The target was a peptidase M23 domain-containing protein from Novosphingobium.

Target sequence: MRFRLAATLLLLPAGLAAHAQPEDLLPKRSAPAPRKPAPAPAQPPAKRETGAPRLVWPTSGAVTAKFGAPVKGLPNNGIDLAAFAGMTVHAAAAGKVVFAGTEPERFGQLILIEHTGGWVTAYAYLGQVKIKEGQTVKARQIIARIGKSGEAKRPGLHFELRKGTSPRNPALYLPIRL

Starting minibinder sequence: SREENRKLIKKKAKKLYKRLKKLVKDDEEKAEDLLAFVMYRLEEAEENGIEVTEDFIEKIAEGMDPESKKIVLEVLKQ

Co-folded model of the target and the binder:
């Protein structure tokens, strides 16, 4: 009887939610760097910008969706790479981890790394995350393993490069690989 | 020709799948995932005019668990 009464109170949120949002009832997180980028500019820069970090590939997988290509009817704010579950994911450049955790709307397991000059790399759809917010990482350091979290339908990685919150085409900043 | 290259890629994928499936002891999901991974990288190499060398094969398997890496190296050395 007490269990059913408690469940009934949980199922009748109208009295509590009439003028309050669920987030008002929970401790707010520290204000991290934005987990979502700004909408892509209509015409992103065609050439790499000076002062951008020199990137390495975050995983061995092939690009399956390019920057700006339609993903669920919206322009891709990064690139998607096909990968194999459990493969290593590496930091594309040295920096400080400014987010490591779950993003519930799209990205699933997500890492954000801030680099020199206000540049940010994002690593989404991850499986196991191996680093924590506040950590300093080196280029090529293992930071996670490939999984299928968030919106991913197959093992893979969603990778973004941002200047501040503005997306950039990662292909312009990644090396030609063999 | 582009059509001849596509025929070779399809033939290679079928051959690779049969070998992968045997090596992963008929774990079809694992065989399909390995095939997709390998075929995407081979297609990328063809599009960019990159020769498939032993060094290339080692690089595409980088970061895999040792068992899966061994399987990929074995099927691509043909």
């Amino acid at each position: 009887m007490r269990f059913r009464l408690a469940a009934t109170l949980l199922l009748l949120p109208a009295g509590l939610a009439a003028h309050a949002q669920p987030e008002d009832l929970l401790p707010k997180r520290s204000a991290p760097a934005p987990r979502k980028p700004a909408p892509a500019p209509a015409q992103p820069p065609a050439k790499r910008e000076t002062g951008a970090p020199r990137l390495v590939w975050p995983t061995s997988g092939a690009v399956t969706a390019k920057f700006g290509a339609p993903v669920k009817g919206l322009p891709n704010n990064g690139i998607d790479l096909a990968a194999f579950a459990g493969m290593t994911v590496h930091a594309a450049a040295a920096g400080k981890v400014v987010f490591a955790g779950t993003e519930p709307e799209r990205f699933g397991q997500l890492i954000l790394i801030e680099h020199t000059g206000g540049w940010v790399t994002a690593y989404a759809y991850l499986g196991q995350v191996k680093i924590k917010e506040g950590q300093t990482v080196k280029a090529r350091q293992i930071i996670a393993r490939i999984g299928k979290s968030g919106e991913a339908k197959r093992p893979g990685l969603h990778f973004e490069l941002r200047k501040g919150t503005s997306p950039r085409n990662p292909a312009l900043y990644l090396p030609i690989r063999l | 020709s582009r059509e001849e290259n596509r025929k070779l890629i399809k033939k290679k994928a079928k051959k690779l799948y049969k070998r992968l499936k045997k090596l992963v002891k008929d774990d079809e999901e694992k065989a399909e995932d390995l095939l997709a991974f390998v075929m995407y990288r081979l297609e990328e190499a063809e599009e960019n005019g990159i020769e498939v060398t032993e060094d290339f094969i080692e690089k595409i398997a980088e970061g895999m668990d040792p068992e899966s890496k061994k399987i990929v190296l074995e099927v691509l050395k043909q």

None of these binders was made or assayed, so every structure and every effect on binding is a prediction.

Round 1 changed the binder from F to Y at position 37, R to Q at position 41 and S to L at position 68. In helix 2, F37 lay against target S60, A83 and M87, while R41 hydrogen-bonded to the backbone of target S60 and L178 and touched A62. Binder S68 only grazed target F84. Computed binding went down sharply, and no reliable pose emerged. Glutamine may have been too short to preserve arginine's hydrogen bonds, although its effect was not isolated.

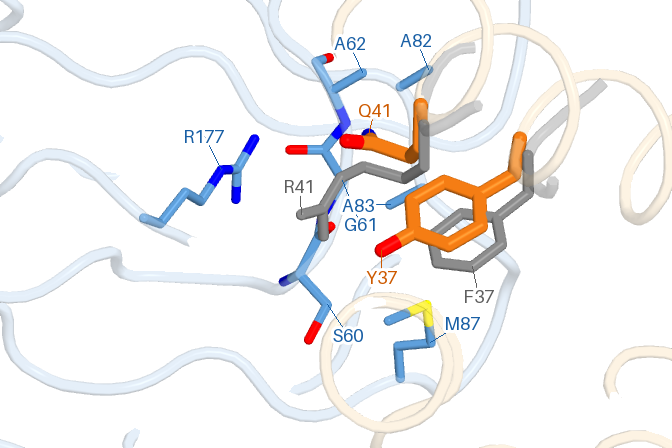
F to Y at position 37 and R to Q at position 41 near target S60, A62 and M87, with old side chains gray, new ones orange and target residues blue. Each close-up shows one of several predicted models, with close polar atoms joined by dashes; the text follows the consensus of the predictions, so the two can differ.

Round 2, again from the starting design, combined R to S at position 41, G to T at position 63 and M to Y at position 64. In the binder's loop, G63 shared a backbone hydrogen bond with target T88, and M64 rested on target F84 and M87. The set was predicted to destabilize the complex severely, leaving its geometry uncertain. Serine probably lacked arginine's reach, and threonine may have strained the loop.

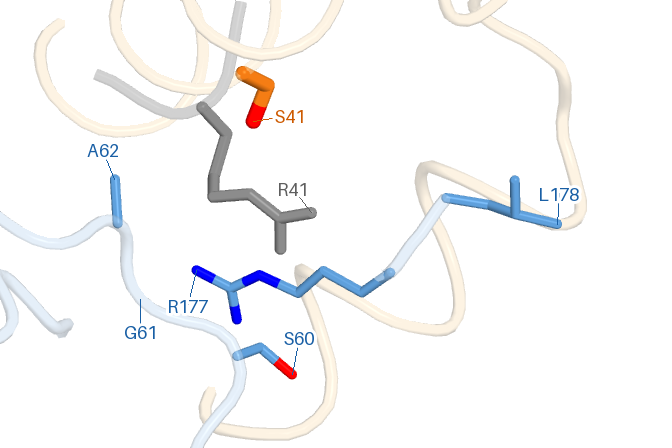
R to S at position 41, overlaid beside target S60, R177 and L178.

Round 3 paired K to P at position 30, where lysine touched target F84, with R to N at position 41, the link to the target backbone. A large reduction in affinity was expected. The binder could not be placed with confidence, plausibly because proline disturbed helix 2, asparagine fell short of the target, or both.

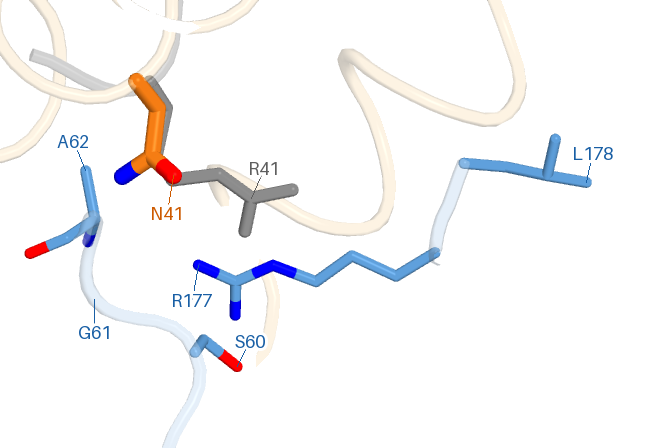
R to N at position 41, overlaid near target S60, A62 and L178.

In round 4 the replacements were K to I at position 30, M to Y at position 64 and D to W at position 65. All the old residues bordered target F84, D65 only marginally. Computed binding fell steeply, with no dependable arrangement to inspect. New aromatic rings at adjacent positions may have crowded this patch.

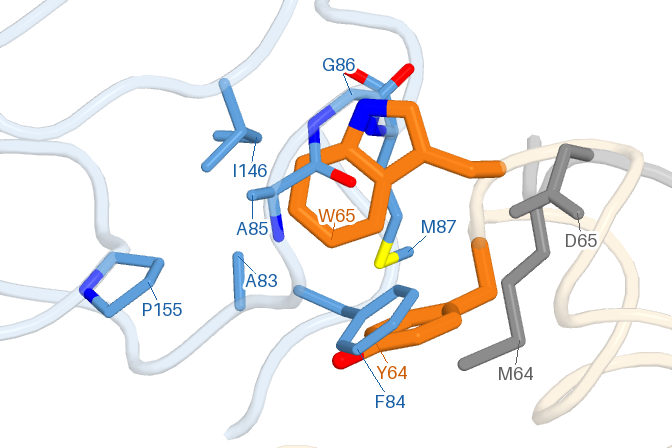
M to Y at position 64 and D to W at position 65, overlaid by target F84 and M87.

Round 5 introduced F to W at position 37, Y to R at position 40 and E to R at position 44. Along the helix from F37, binder Y40 contacted target T64 and A82, and E44 formed a salt bridge with target R177. Together they were expected to reduce affinity greatly. No convincing pose remained, but the charge reversal could have repelled target R177, and tryptophan may have been too large.

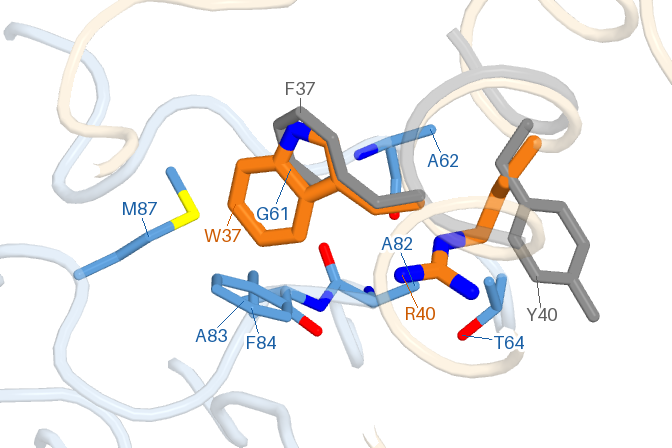
F to W at position 37 and Y to R at position 40, overlaid near target T64, A82 and M87.

Round 6 brought R to T at position 41, I to N at position 60 and M to F at position 64. Unlike the well-engaged R41 and M64, binder I60 just brushed target S60 and M87. The predicted complex was far less stable and had no settled geometry. Losing arginine was again a suspect, as was putting a polar group where isoleucine might have supported the fold.

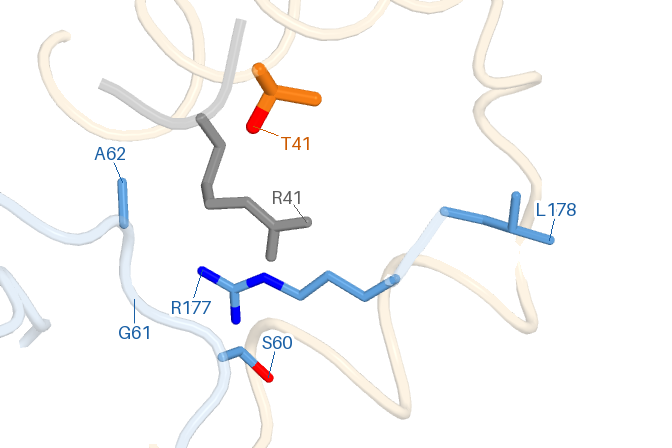
R to T at position 41, overlaid against target S60, A62 and R177.

Round 7 tried E to V at position 44, E to Y at position 62 and M to I at position 64. Binder E44 had paired with target R177, the backbone of E62 had bonded to target S60, and M64 had covered target F84 and M87. Computed binding dropped a long way, so the starting design remained the incumbent. Without a trustworthy pose the cause was unclear, though branched isoleucine may have fitted less well than flexible methionine.

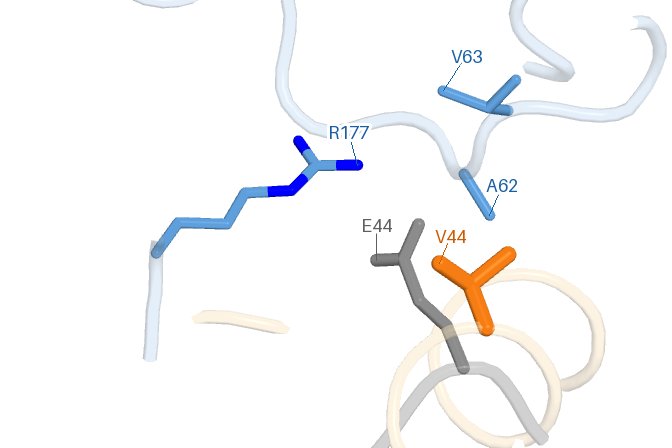
E to V at position 44, overlaid beside target A62, V63 and R177.

Round 8 combined D to E at position 55, K to N at position 59 and L to F at position 73. Binder D55 and L73 had no consistent target contact, and K59 skimmed target S60 and L178. These replacements were expected to enhance affinity, and the variant became the incumbent. In helix 3, E55 and N59 now leaned on target L178, and the backbone of N59 hydrogen-bonded to target S60. Binder F73 stayed off the interface, while K30 lost its contact with target F84. A closer fit around the target's terminal leucine was a likely contributor.

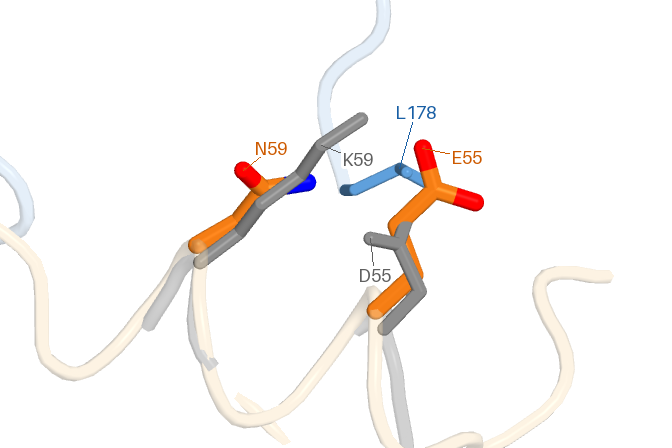
K to N at position 59 and D to E at position 55, overlaid around target L178.

Round 9 added E to L at position 43, which had no steady partner on the target, and F to Y at position 56, whose ring met target L178. Computed binding went up, and both were carried forward. Y56 kept the ring contact, L43 made none, and binder E29 gained a salt bridge to target K148. The local contacts did not explain the improvement.

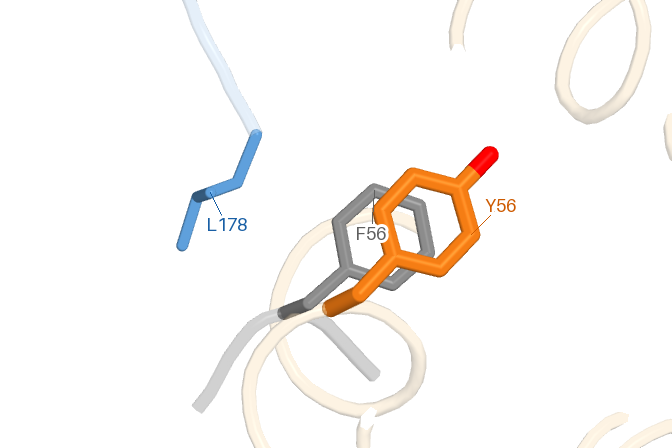
F to Y at position 56 next to target L178.

Round 10 made the replacements R to F at position 41, E to S at position 62 and M to V at position 64. Binder R41 and E62 both bonded to target S60, with R41 now also lying along target R177, and M64 still met target F84 and M87. Strong destabilization was predicted, and the binder's placement became unreliable. Phenylalanine's side chain cannot donate hydrogen bonds, and valine may have left a gap.

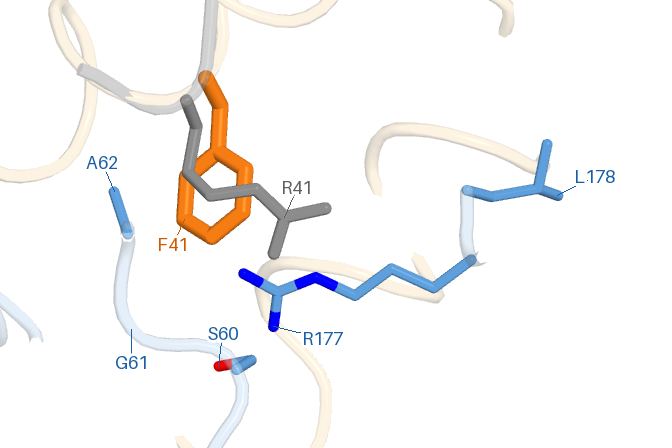
R to F at position 41, overlaid near target S60, R177 and L178.

In round 11 came E to K at position 29, L to A at position 34 and I to R at position 50. The old residues had engaged target K148, F84 and L178, respectively. Expected affinity fell far below the incumbent's, with no credible pose. The added positive charges may have been unwelcome near target K148 and R177, while alanine offered much less surface to an aromatic ring.

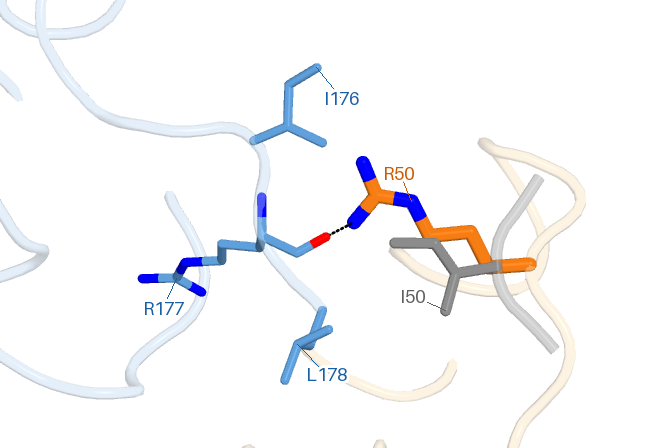
I to R at position 50 beside target I176, R177 and L178.

Round 12 tested L to F at position 34, R to K at position 41 and S to G at position 68. In the incumbent, L34 and S68 both sat against target F84, and R41 bridged the backbones of target S60 and L178. Computed binding went down. In a shifted pose, F34 still reached target F84, but G68 hardly did. K41 kept the bond to target S60 and lost the one to L178, from which binder E55 and N59 also withdrew. This suggested that positive charge alone could not stand in for arginine's broad guanidinium group.

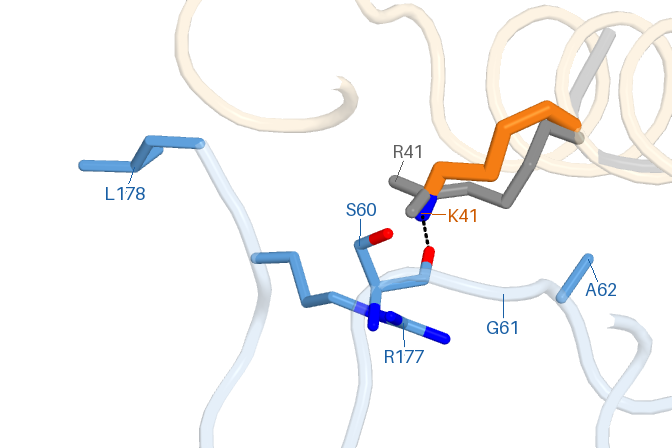
R to K at position 41 with target S60, G61, A62 and L178.

Round 13 brought E to Y at position 29, I to E at position 50 and E to L at position 62, whose former partners were target K148, L178 and S60, respectively. The combination was predicted to destabilize the complex heavily, and its contacts could not be read with confidence. Like arginine earlier, glutamate at position 50 may have been a poor neighbor for the target's leucine.

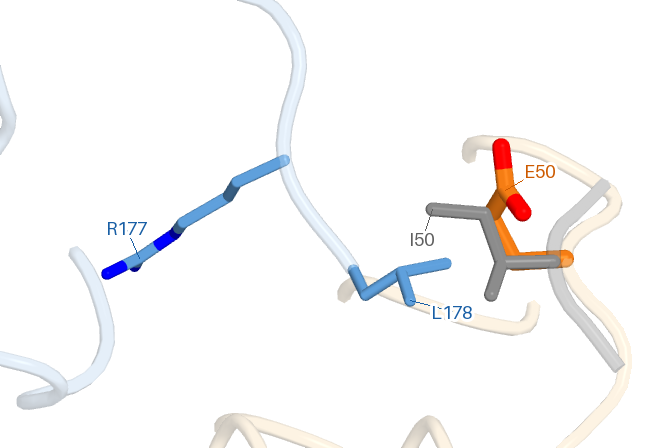
I to E at position 50, overlaid by target R177 and L178.

Round 14 paired L to I at position 34 with S to L at position 68, both at sites touching target F84. The pair was expected to reduce affinity. Both new side chains still met that ring, but the binder moved: F37 gained contacts, while E29 lost target K148, Y40 lost target T64, and R41 lost its bond to target L178. Reshaping one patch seemed to have loosened the others.

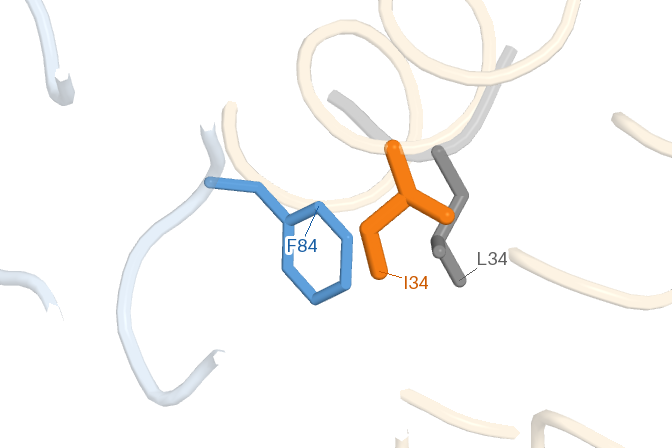
L to I at position 34, overlaid against target F84.

Round 15 introduced K to F at position 30, V to L at position 38 and S to N at position 68. Of the old residues, only S68 consistently touched the target, at F84. Computed binding rose, making this the incumbent. F30 and N68 lay against target F84, and the pose shifted to bring binder F37 onto target S60, A82 and F84, while L38 remained outside the interface. Aromatic packing may have outweighed the loss of the binder's E44 salt bridge and of contacts from I50 to target L178 and M64 to target M87.

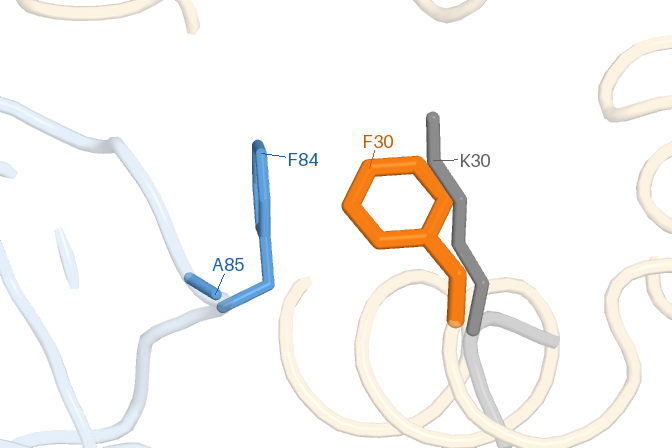
K to F at position 30 near target F84 and A85.

Round 16 combined E to R at position 32, Y to I at position 40 and V to A at position 75. Binder E32 lightly touched target R154, Y40 rested on target T64 and A82, and V75 had no regular contact. Affinity was expected to drop drastically, and no clear pose was found. Possible causes included repulsion from target R154, loss of the tyrosine ring and looser packing within the binder.

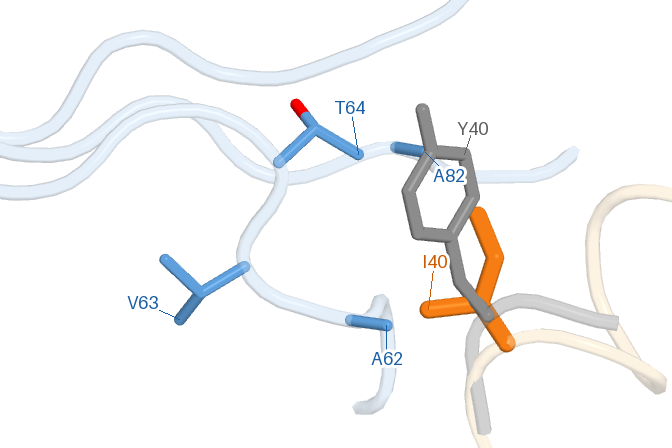
Y to I at position 40 beside target A62, T64 and A82.

Round 17 tried Y to I at position 40 alongside L to E at position 43 and T to D at position 53. Only Y40 had steadily engaged the target, at T64 and A82. This set was predicted to stabilize the complex and was kept, restoring the original E43. The binder shifted, with I40 and F37 settling on target A62, and R41 and E44 regaining target R177, though E29 lost target K148. Neither E43 nor D53 made lasting contact. Isoleucine was therefore tolerable here, which pointed to the accompanying replacements as the likelier trouble in round 16.

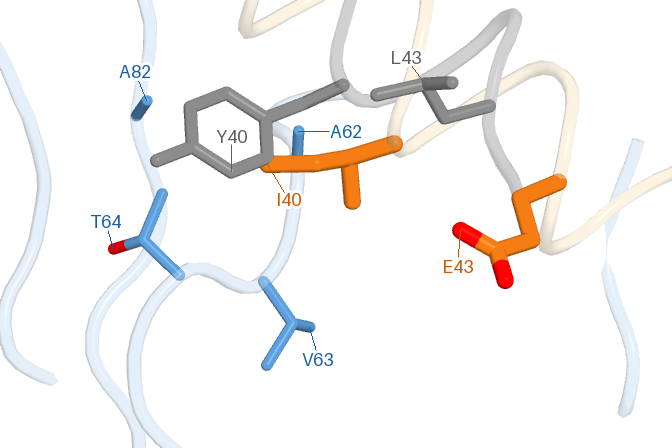
Y to I at position 40 and L to E at position 43, with target A62, T64 and A82.

Round 18 changed E to N at position 29, L to M at position 34 and R to K at position 41. Binder E29 had by then formed a salt bridge with target R154, L34 touched target F84, and R41 held the backbone of target S60 and L178. Computed binding went down by a wide margin. In the altered pose, M34 retained target F84, but N29 scarcely reached target R154, K41 bonded only to target S60, and binder E44 lost its salt bridge. Weakened polar contacts at both ends of the interface probably contributed.

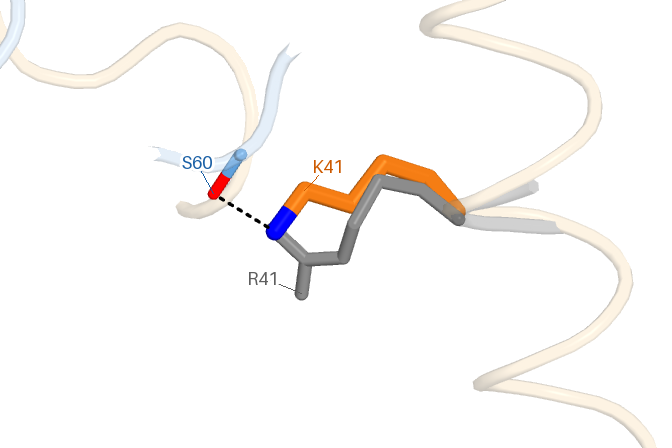
R to K at position 41, overlaid next to target S60.

The best design was that of round 17, with far better predicted binding than the start. It carried the new binder residues F30, L38, I40, D53, E55, Y56, N59, N68 and F73.

Final sequence: SREENRKLIKKKAKKLYKRLKKLVKDDEEFAEDLLAFLMIRLEEAEENGIEVDEEYIENIAEGMDPENKKIVFEVLKQ

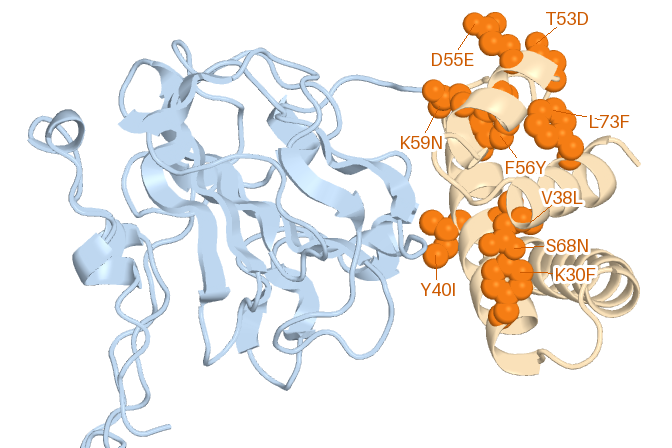
The whole final complex, with the target pale blue, the binder pale orange and side chains that differ from the start as orange spheres.

Because replacements always came in groups, the preferences at single positions are inferences. Most consistently, the predictions favored arginine at binder position 41, bridging the backbones of target S60 and L178 despite the like charge of nearby R177. Every variant without it fared worse, even with lysine. They also favored hydrophobic side chains around target F84, supplied by binder F30, L34, F37 and M64, with methionine extending to target M87 and I40 joining F37 on target A62. Shape seemed to matter, since no variant with another hydrophobic residue at position 34, 37 or 64 improved.

Around target L178, the favored design gathered binder I50, E55, Y56 and N59, combining packing with a hydrogen bond from N59 to the target backbone. Acidic residues flanked the interface, E29 and D33 facing target R154 and E44 facing target R177, although an individual salt bridge could be lost in an improving round. The predictions argued against proline in helix 2, a charge at position 50, extra bulk in the loop at positions 63 to 65, and new positive charges facing the target's basic residues.